Researcher: Which surface does this nanobody cover on its target, the DUF19 domain-containing protein from the spider Araneus ventricosus? These are the two sequences, each numbered sequentially from its first residue.

Target: MVVIYGFSMDPESLNIYYDCYNFGNCVSDGQSHQKLQHCISNVTAQDLEEAYQYVNGGFFKYKSSDEVDAVKEYCSYKGQQKRDAFDETLNGVLSYKMKVCASSQEQDQCTRFKKALNCFFPILEEFHEQGKC
Starting nanobody: QVQLQESGGGLVQAGGSLRLSCAASGTFASIFVAGWYRQAPGKEREFVATIRYKAKANYADSVKGRFTISRDNAKNTVYLQMNSLKPEDTAVYYCAVITFTDLSLVYWGQGTQVTVSS

Computed backbone of the complex, before any changes:
Amino acid sequence: MVVIYGFSMDPESLNIYYDCYNFGNCVSDGQSHQKLQHCISNVTAQDLEEAYQYVNGGFFKYKSSDEVDAVKEYCSYKGQQKRDAFDETLNGVLSYKMKVCASSQEQDQCTRFKKALNCFFPILEEFHEQGKC
Amino acid sequence: QVQLQESGGGLVQAGGSLRLSCAASGTFASIFVAGWYRQAPGKEREFVATIRYKAKANYADSVKGRFTISRDNAKNTVYLQMNSLKPEDTAVYYCAVITFTDLSLVYWGQGTQVTVSS
């Protein structure tokens, strides 16, 4: 496992993920966006729907009916509202992963989310190292 | 290489209280999100509480108002204060942690037994 170091992975690394998520999903409409979308192909449509409902049910309440529209909604936010939405959504997605990985009956979902996140976060780090965010 | 050390379990009478602790250690072990789960004999592991890095918490309905999850970021430690304990709270309690080192991994403690006698 390769970890990109600044000697610590702490709350400051979350700033990098926030900035680079915004670049990849709200600013870029090309190759960088497509790289992130490819990572999402590791999960099923049902996985995304369940994770989205979990996020809405206890973490951040989007008005949108599905995750695609929720990303557009998120990108329209500014300032602290956008940061709060990012932090709460990430907490919700990671808590959803924790939940499915705790269940003996949801190990396939656990594996798929592990693969998606192992794909997703290193790409955000790559955008940062390239100076794009 | 994150290690979790759970403590604070034991035997308590109904109506009593216990405080569970889960300390995360290892290189770059800052906690992003943590949770407590429990497993009673013959049952699936079930959600109890989560706490996010900004200390906001979520609870299972069965424990709301009785249990409080909290965290001390300087010590990389998560707590579960359990008040007004009932025999149905009897279970092995497991700490689960996602750290900033690798947001894709869930670390699990080995569990601590809580037994509530009537």

Modeller: It covers a mostly helical face with a greasy centre, formed by the target's Leu14, Leu90, Leu94 and Met98. Around that centre lie polar and charged residues, including Asp87, Glu88, Lys97 and Asn118, and two loops, one around Met9 and one at Gly58 and Phe59. The nanobody sets Phe32 of CDR1 and Ile98, Phe100 and Leu103 of CDR3 against the greasy parts, while Arg52 and Lys54 of CDR2 pair with Glu88 and Asp87. All of this is modelled: the structures are predictions, and every effect on binding is a computed interface score, not a laboratory result.

Researcher: The first candidate carries two changes, Y53H in CDR2 and A96H in CDR3. Tyr53 packs on the target's Leu14 and Asp87 and hydrogen-bonds to Asp87; Ala96 sits against Met98. What do the histidines do?

Modeller: The predicted effect is negative, so the parent sequence stays. The nanobody settles in a different pose, where His53 packs on the target's Glu125 and His96 on Asp10. Both original contacts are gone. Histidine is bulkier and more polar than alanine, which may suit the place beside Met98 poorly, but the pair can't be separated.

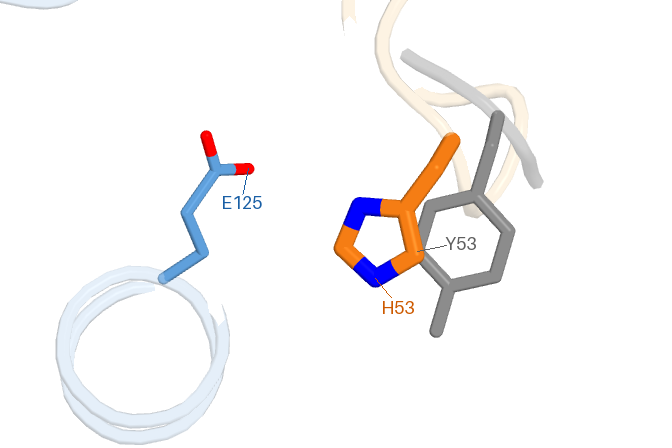
Y53H, with the old side chain in gray, the new one in orange and the target's Glu125 in blue; the old binder is laid onto the new pose. The close-ups each come from a single predicted structure, whose polar contacts are dashed; a bond that most other predictions lack is treated as absent in the text.

Researcher: Next, F32Y in CDR1 with F100W in CDR3. Both keep an aromatic ring. Phe32 touches the target's Leu14, Leu90, Asn91 and Leu94, and Phe100 touches Met9, Asp10, Pro11 and Leu14. Does the exchange matter?

Modeller: This candidate is predicted to bind more weakly, and the parent sequence is kept. Trp100 holds all of Phe100's contacts and adds the target's Ser13, but Tyr32 keeps only Leu94. Tyrosine's added hydroxyl is probably a poor match for that greasy pocket, though the tryptophan may contribute too.

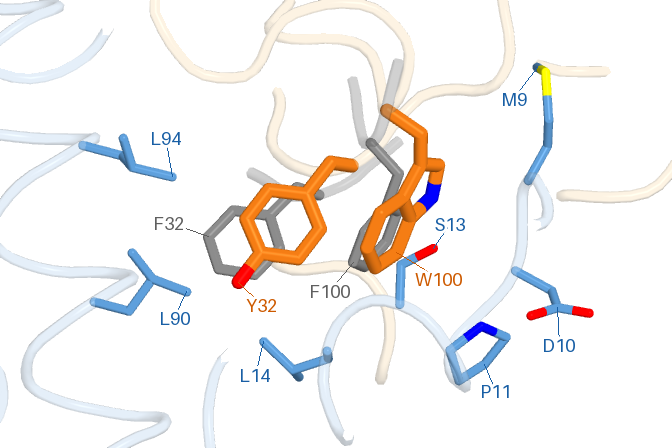
F100W and F32Y beside the target's Met9, Asp10, Pro11, Ser13, Leu14, Leu90 and Leu94.

Researcher: Now R52Q in CDR2 and S104P in CDR3. Arg52 forms a salt bridge with the target's Glu88, hydrogen-bonds to the backbone of Gly58 and packs on Phe59 and Asn91. Ser104 hydrogen-bonds to Lys97 through its own backbone and to Asn118, and packs on Leu117 and Asn118. What becomes of them?

Modeller: Together they are predicted to diminish binding severely, and the model finds no placement it trusts, so there are no new contacts to read. The parent sequence is unchanged. Proline is rigid and may disturb the loop around 104, but the change at 52 could equally be involved.

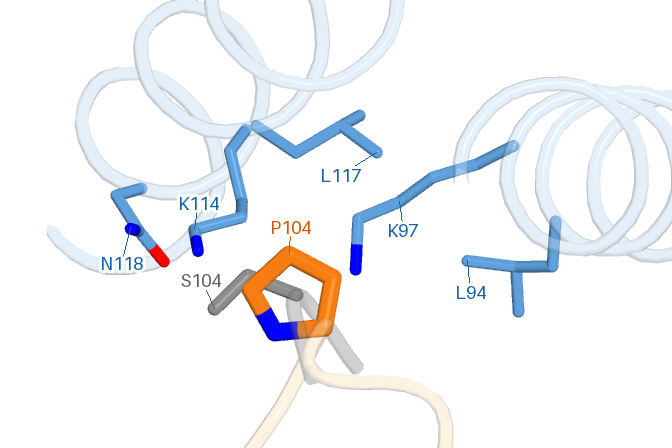
S104P, with the target's Leu94, Lys97, Lys114, Leu117 and Asn118.

Researcher: What about an acid at two CDR3 positions, A96D and S104E? Ala96 faces the target's Met98, and Ser104 lies by Lys97, Leu117 and Asn118.

Modeller: The predicted effect is strongly negative, again without a reliable pose, and the parent sequence stands. Both changes put a larger, charged side chain where a small one sat against partly greasy surface. That is a likely cause, but it can't be assigned to one position.

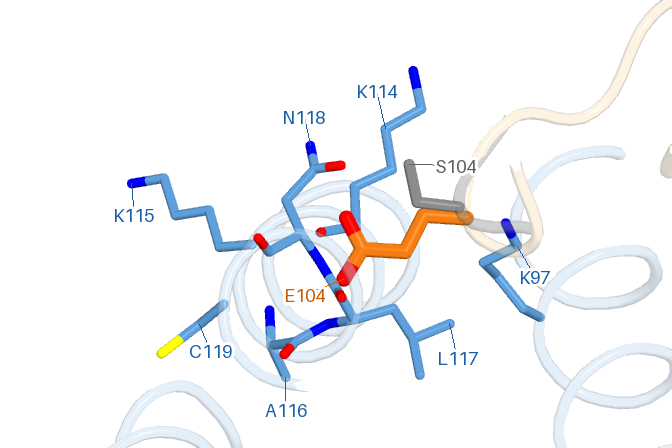
S104E laid onto the earlier design's pose, with the target's Lys97, Lys114, Lys115, Ala116, Leu117, Asn118 and Cys119.

Researcher: The next candidate swaps two phenylalanines for smaller aliphatic residues: F28I in CDR1, where Phe28 packs on the target's Ser8, and F100V in CDR3, by Met9, Asp10, Pro11 and Leu14. Can they fill the same space?

Modeller: Apparently not; much weaker binding is predicted, and the parent sequence remains. Ile28 does pack on the target's Ile4, Tyr5 and Gly6, but Val100 only grazes Tyr17. The whole pose shifts, and Arg52 loses its hydrogen bond to Gly58 and Lys54 its salt bridge with Asp87. Valine may simply be too short to fill the site at 100.

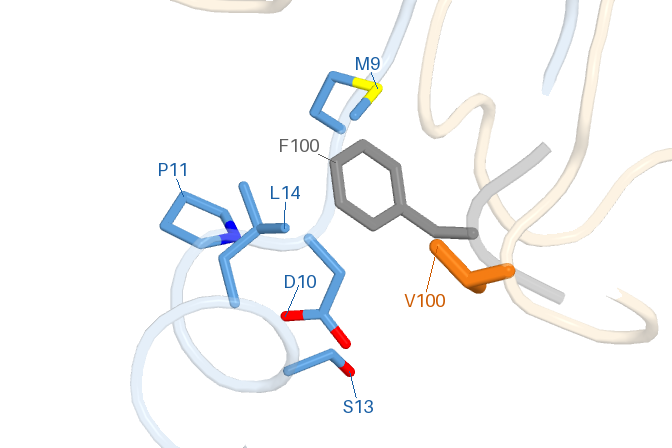
F100V near the target's Met9, Asp10, Pro11, Ser13 and Leu14.

Researcher: Would a longer, flexible side chain do at that position? This one has F100M together with L105W, also in CDR3, where Leu105 makes only slight contact with the target's Lys97.

Modeller: It is predicted to bind far more weakly, so neither change is carried forward. Met100 touches the target's Ser13 and Tyr17 only lightly. Trp105 gains packing on Lys114, Tyr53 gains Met9, and Arg52 loses its hydrogen bond to Gly58. With contacts both won and lost, the list doesn't account for so large a drop.

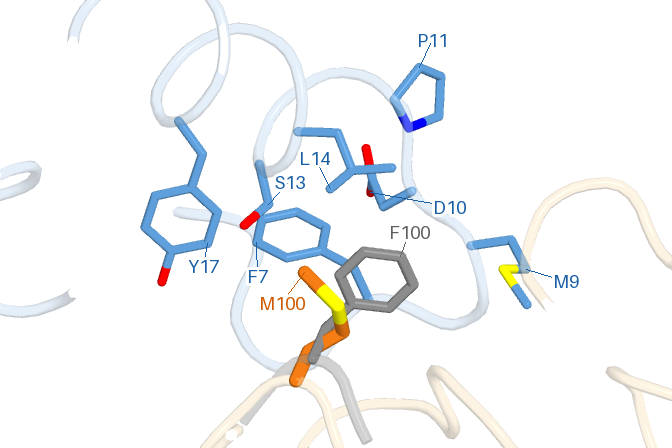
F100M with the target's Phe7, Met9, Asp10, Pro11, Ser13, Leu14 and Tyr17.

Researcher: Two CDR1 changes now: F28T, at the residue facing the target's Ser8, and V33Y, where Val33 lightly touches Asn91, Leu94, Ser95 and Met98. Is there room for a tyrosine?

Modeller: The prediction suggests not: binding is expected to drop sharply, and no dependable pose emerges. The parent sequence holds. Tyrosine is much larger than valine and may not fit between the nanobody and that helix, though the loss of the aromatic ring at 28 can't be excluded.

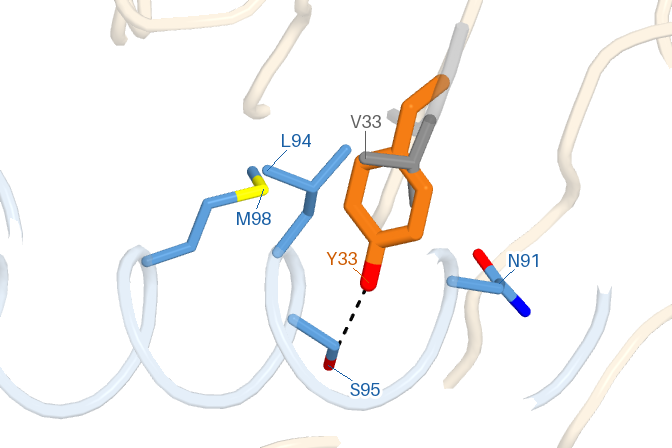
V33Y against the target's Asn91, Leu94, Ser95 and Met98.

Researcher: R52K keeps the positive charge facing the target's Glu88, and I98G strips the side chain that packs on Leu94 and Met98. Does the retained charge suffice?

Modeller: It doesn't rescue this candidate, whose predicted effect is strongly negative and whose pose is unresolved. The parent sequence is retained. Glycine leaves nothing to cover the greasy Leu94 and Met98, which is a plausible reason, but the lysine isn't tested alone.

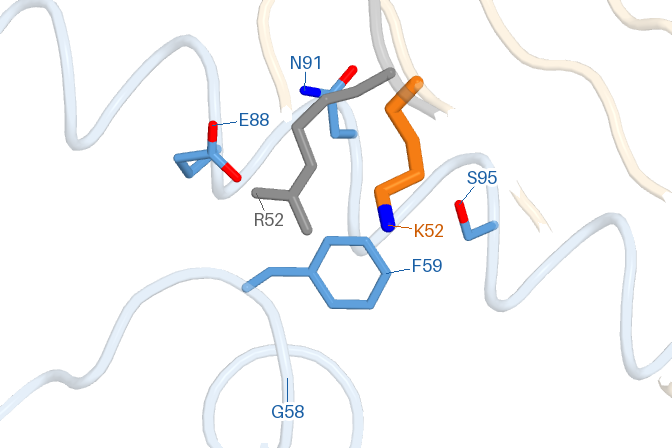
R52K with the target's Gly58, Phe59, Glu88, Asn91 and Ser95.

Researcher: Back to position 100, with F100Y, again alongside L105W. Tyrosine resembles phenylalanine closely. Is it tolerated?

Modeller: The pair is predicted to diminish binding greatly, and the parent sequence stays. Tyr100 still packs on the target's Met9 and Leu14 but no longer on Asp10 or Pro11, while Trp105, like the leucine before it, merely brushes Lys97. Those modest differences don't explain the size of the loss.

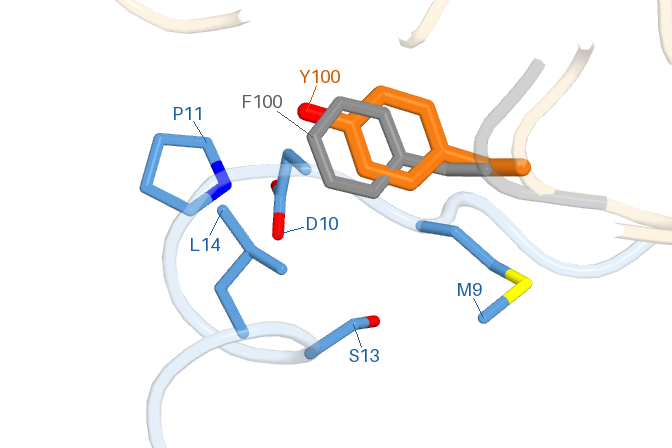
F100Y beside the target's Met9, Asp10, Pro11, Ser13 and Leu14.

Researcher: Next come D102P and L105Y, both in CDR3. Asp102 lightly touches the target's Asn118, and Leu105 lightly touches Lys97. Can such marginal contacts matter?

Modeller: Much weaker binding is predicted, with no pose to rely on, so the parent sequence is still the reference. Since little direct contact was at stake, the rigid proline may be upsetting the loop's shape. The tyrosine remains a possible contributor.

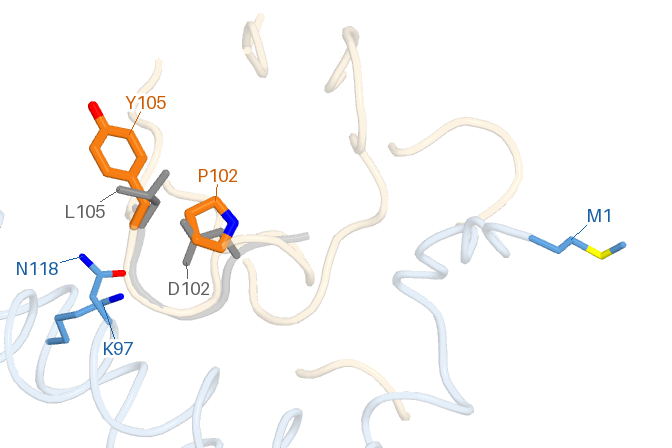
L105Y and D102P, with the target's Met1, Lys97 and Asn118.

Researcher: F100L and S104A both trim CDR3. Phe100 would give up its ring by Met9, Asp10, Pro11 and Leu14, and Ser104 would give up the hydroxyl near Asn118. What does the trimming do?

Modeller: The candidate is predicted to bind more tightly, and it becomes the parent sequence, carrying Leu100 and Ala104. Leu100 packs only on the target's Pro11. Ala104 loses the hydrogen bond to Asn118 but keeps its backbone hydrogen bond to Lys97 and its packing on Leu117 and Asn118; Trp108 also gains Met98. Nonpolar alanine may suit Leu117 better than serine, but the two changes share the credit.

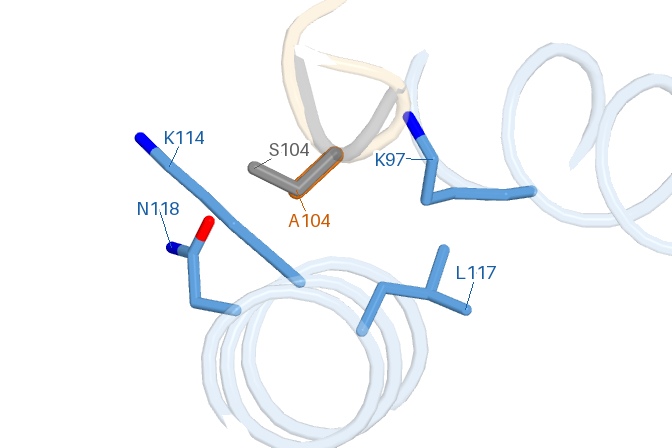
S104A with the target's Lys97, Lys114, Leu117 and Asn118.

Researcher: On that new parent, Y53L in CDR2 and I98T in CDR3. Tyr53 now packs on the target's Pro11, and Ile98 still covers Leu94 and Met98. How do they fare?

Modeller: The predicted effect is strongly negative, and the model can't place the candidate with confidence. The parent sequence is kept. Threonine is more polar than isoleucine and probably covers Leu94 and Met98 less well; the part played by Leu53 is unclear.

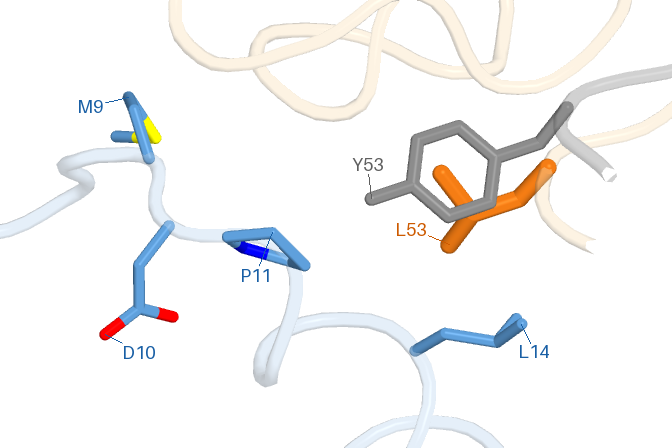
Y53L near the target's Met9, Asp10, Pro11 and Leu14.

Researcher: I98D and A104N make two greasy CDR3 positions polar. Ile98 faces the target's Leu94 and Met98; Ala104 faces Leu117 and Asn118 and holds Lys97 through its backbone. Does the surface accept that?

Modeller: Binding is predicted to weaken greatly, once more without a trustworthy pose, and the parent sequence doesn't change. A charged aspartate against leucine and methionine is the likelier problem, but the asparagine came with it.

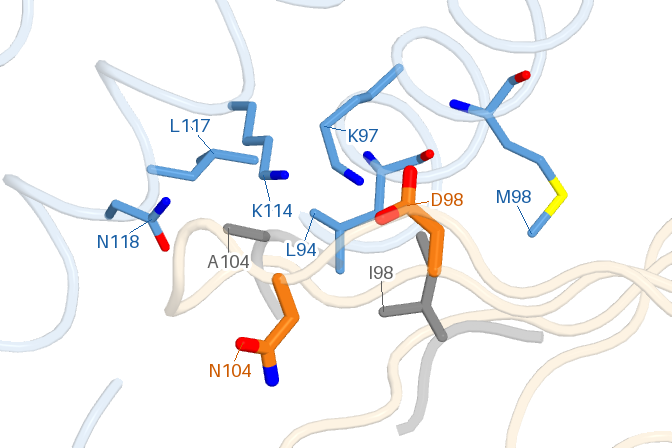
A104N and I98D laid onto the earlier design's pose, with the target's Leu94, Lys97, Met98, Lys114, Leu117 and Asn118.

Researcher: V33L adds a little bulk in CDR1, near the target's Asn91, Leu94, Ser95 and Met98. L105E puts an acid in CDR3, where Leu105 lightly touches Lys97 and Lys114. What is the result?

Modeller: This pair is predicted to boost binding, and both changes enter the parent sequence. Leu33 now packs firmly on the target's Leu94, Ser95 and Met98, and Glu105 forms a salt bridge with Lys114, while Trp108 loses Met98. Opposite charges at 105 and a fuller greasy contact at 33 both make sense, but their shares are unknown.

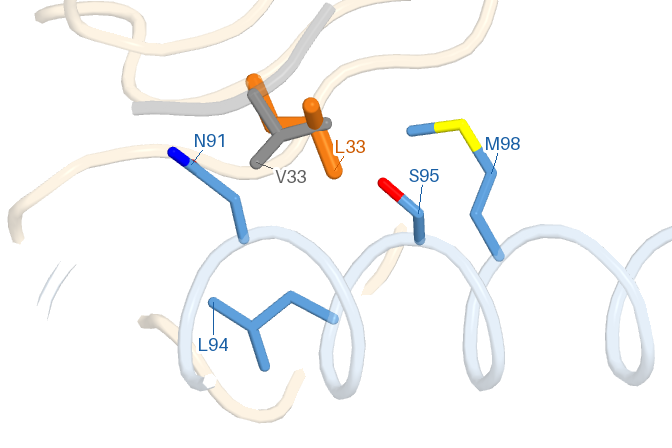
V33L against the target's Asn91, Leu94, Ser95 and Met98.

Researcher: Two more in CDR1: F28Y, where Phe28 now only lightly touches the target's Gly6, and G35I, where Gly35 lies close to Met98. Would isoleucine add useful packing?

Modeller: It does pack on Met98, yet the candidate is predicted to bind much more weakly, and the parent sequence stays. The pose shifts: Leu33 loses Met98, Phe32 loses Asn91, and Glu44 loses its hydrogen bond to Gln105. Tyr28 just grazes Val2. Isoleucine's bulk probably crowds out its neighbours, though F28Y may also contribute.

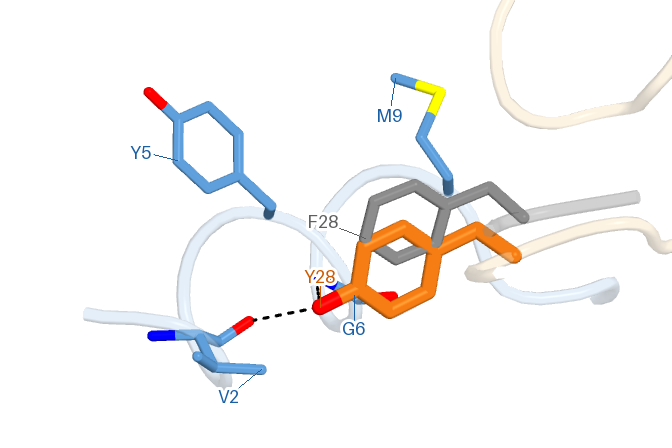
F28Y with the target's Val2, Tyr5, Gly6 and Met9.

Researcher: R52Y and K54S remove two positive charges from CDR2. Arg52 bridges to the target's Glu88 and packs on Phe59 and Asn91; Lys54 bridges to Asp87. Can the interface spare them?

Modeller: It seems so: the predicted effect is positive, and the parent sequence now includes Tyr52 and Ser54. Tyr52 hydrogen-bonds to Asp87, including its backbone, and packs on Asp87 and Asn91. Ser54 makes no lasting contact. Nearby, Lys56 takes up a salt bridge with Glu88, and Tyr53 gains Met9 and a hydrogen bond to Asp87, while Phe32 loses Asn91 and Glu44 loses Gln105. The new polar contacts plausibly repay the lost charges, but neither change is isolated.

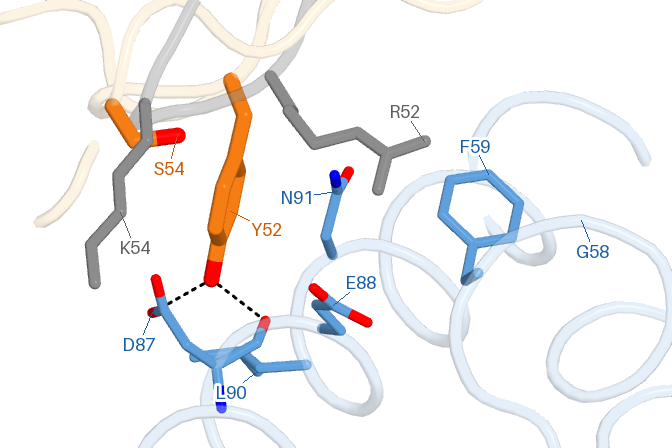
R52Y and K54S by the target's Gly58, Phe59, Asp87, Glu88, Leu90 and Asn91.

Researcher: And N58S in CDR2 with A96M in CDR3? Asn58 packs on the target's Phe59, and Ala96 on Met98.

Modeller: That candidate is predicted to bind far more weakly, so the parent sequence is kept. Ser58 loses Phe59, although Tyr52 picks it up while giving up its hydrogen bond to Asp87's backbone. Met96 still packs on Met98, but Leu33 loses Ser95 and Tyr37 loses Lys99. Methionine's extra size may be pushing neighbours aside.

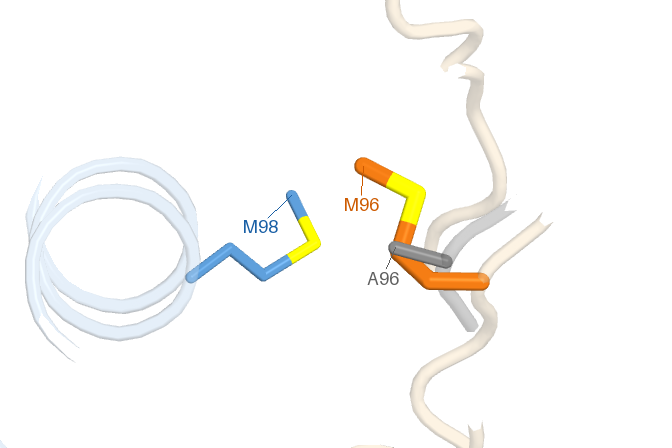
A96M beside the target's Met98.

Researcher: Where does that leave the best design?

Modeller: It is the current parent sequence, with V33L, R52Y, K54S, F100L, S104A and L105E, and its predicted binding is far stronger than the start's.

Final nanobody: QVQLQESGGGLVQAGGSLRLSCAASGTFASIFLAGWYRQAPGKEREFVATIYYSAKANYADSVKGRFTISRDNAKNTVYLQMNSLKPEDTAVYYCAVITLTDLAEVYWGQGTQVTVSS

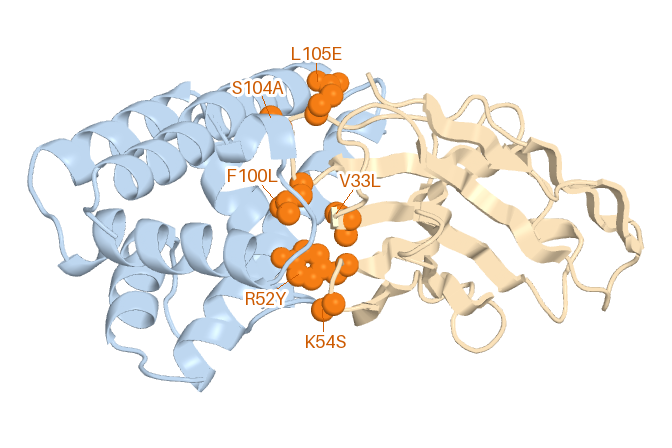
The whole final complex, with the target in pale blue, the binder in pale orange and the side chains that differ from the start as orange spheres.

Researcher: What, then, does this target want from a binder?

Modeller: The predictions favor a greasy core with matched charges at its edge. Against the target's Leu94 and Met98, they favor isoleucine at 98 and leucine at 33; glycine, threonine and aspartate at 98 all appear in failed pairs, as does tyrosine at 33. Phe32 and the never-varied Leu103 complete that core. Position 96 seems to want something small, since histidine, aspartate and methionine all came with losses.

At 104, alanine keeps the backbone hydrogen bond to Lys97, whereas proline, glutamate and asparagine occur only in losing pairs. Leucine is the one replacement at 100 found in a gain; tryptophan, tyrosine, methionine and valine are not.

At the edge, Glu105 suits Lys114, Lys56 suits Glu88, and tyrosines at 52 and 53 suit Asp87. What to avoid is charge against the greasy core, bulk at 35 or 96, and proline at 102 or 104. Because every candidate paired two changes, each of these lessons is a lead to test singly, not a settled rule.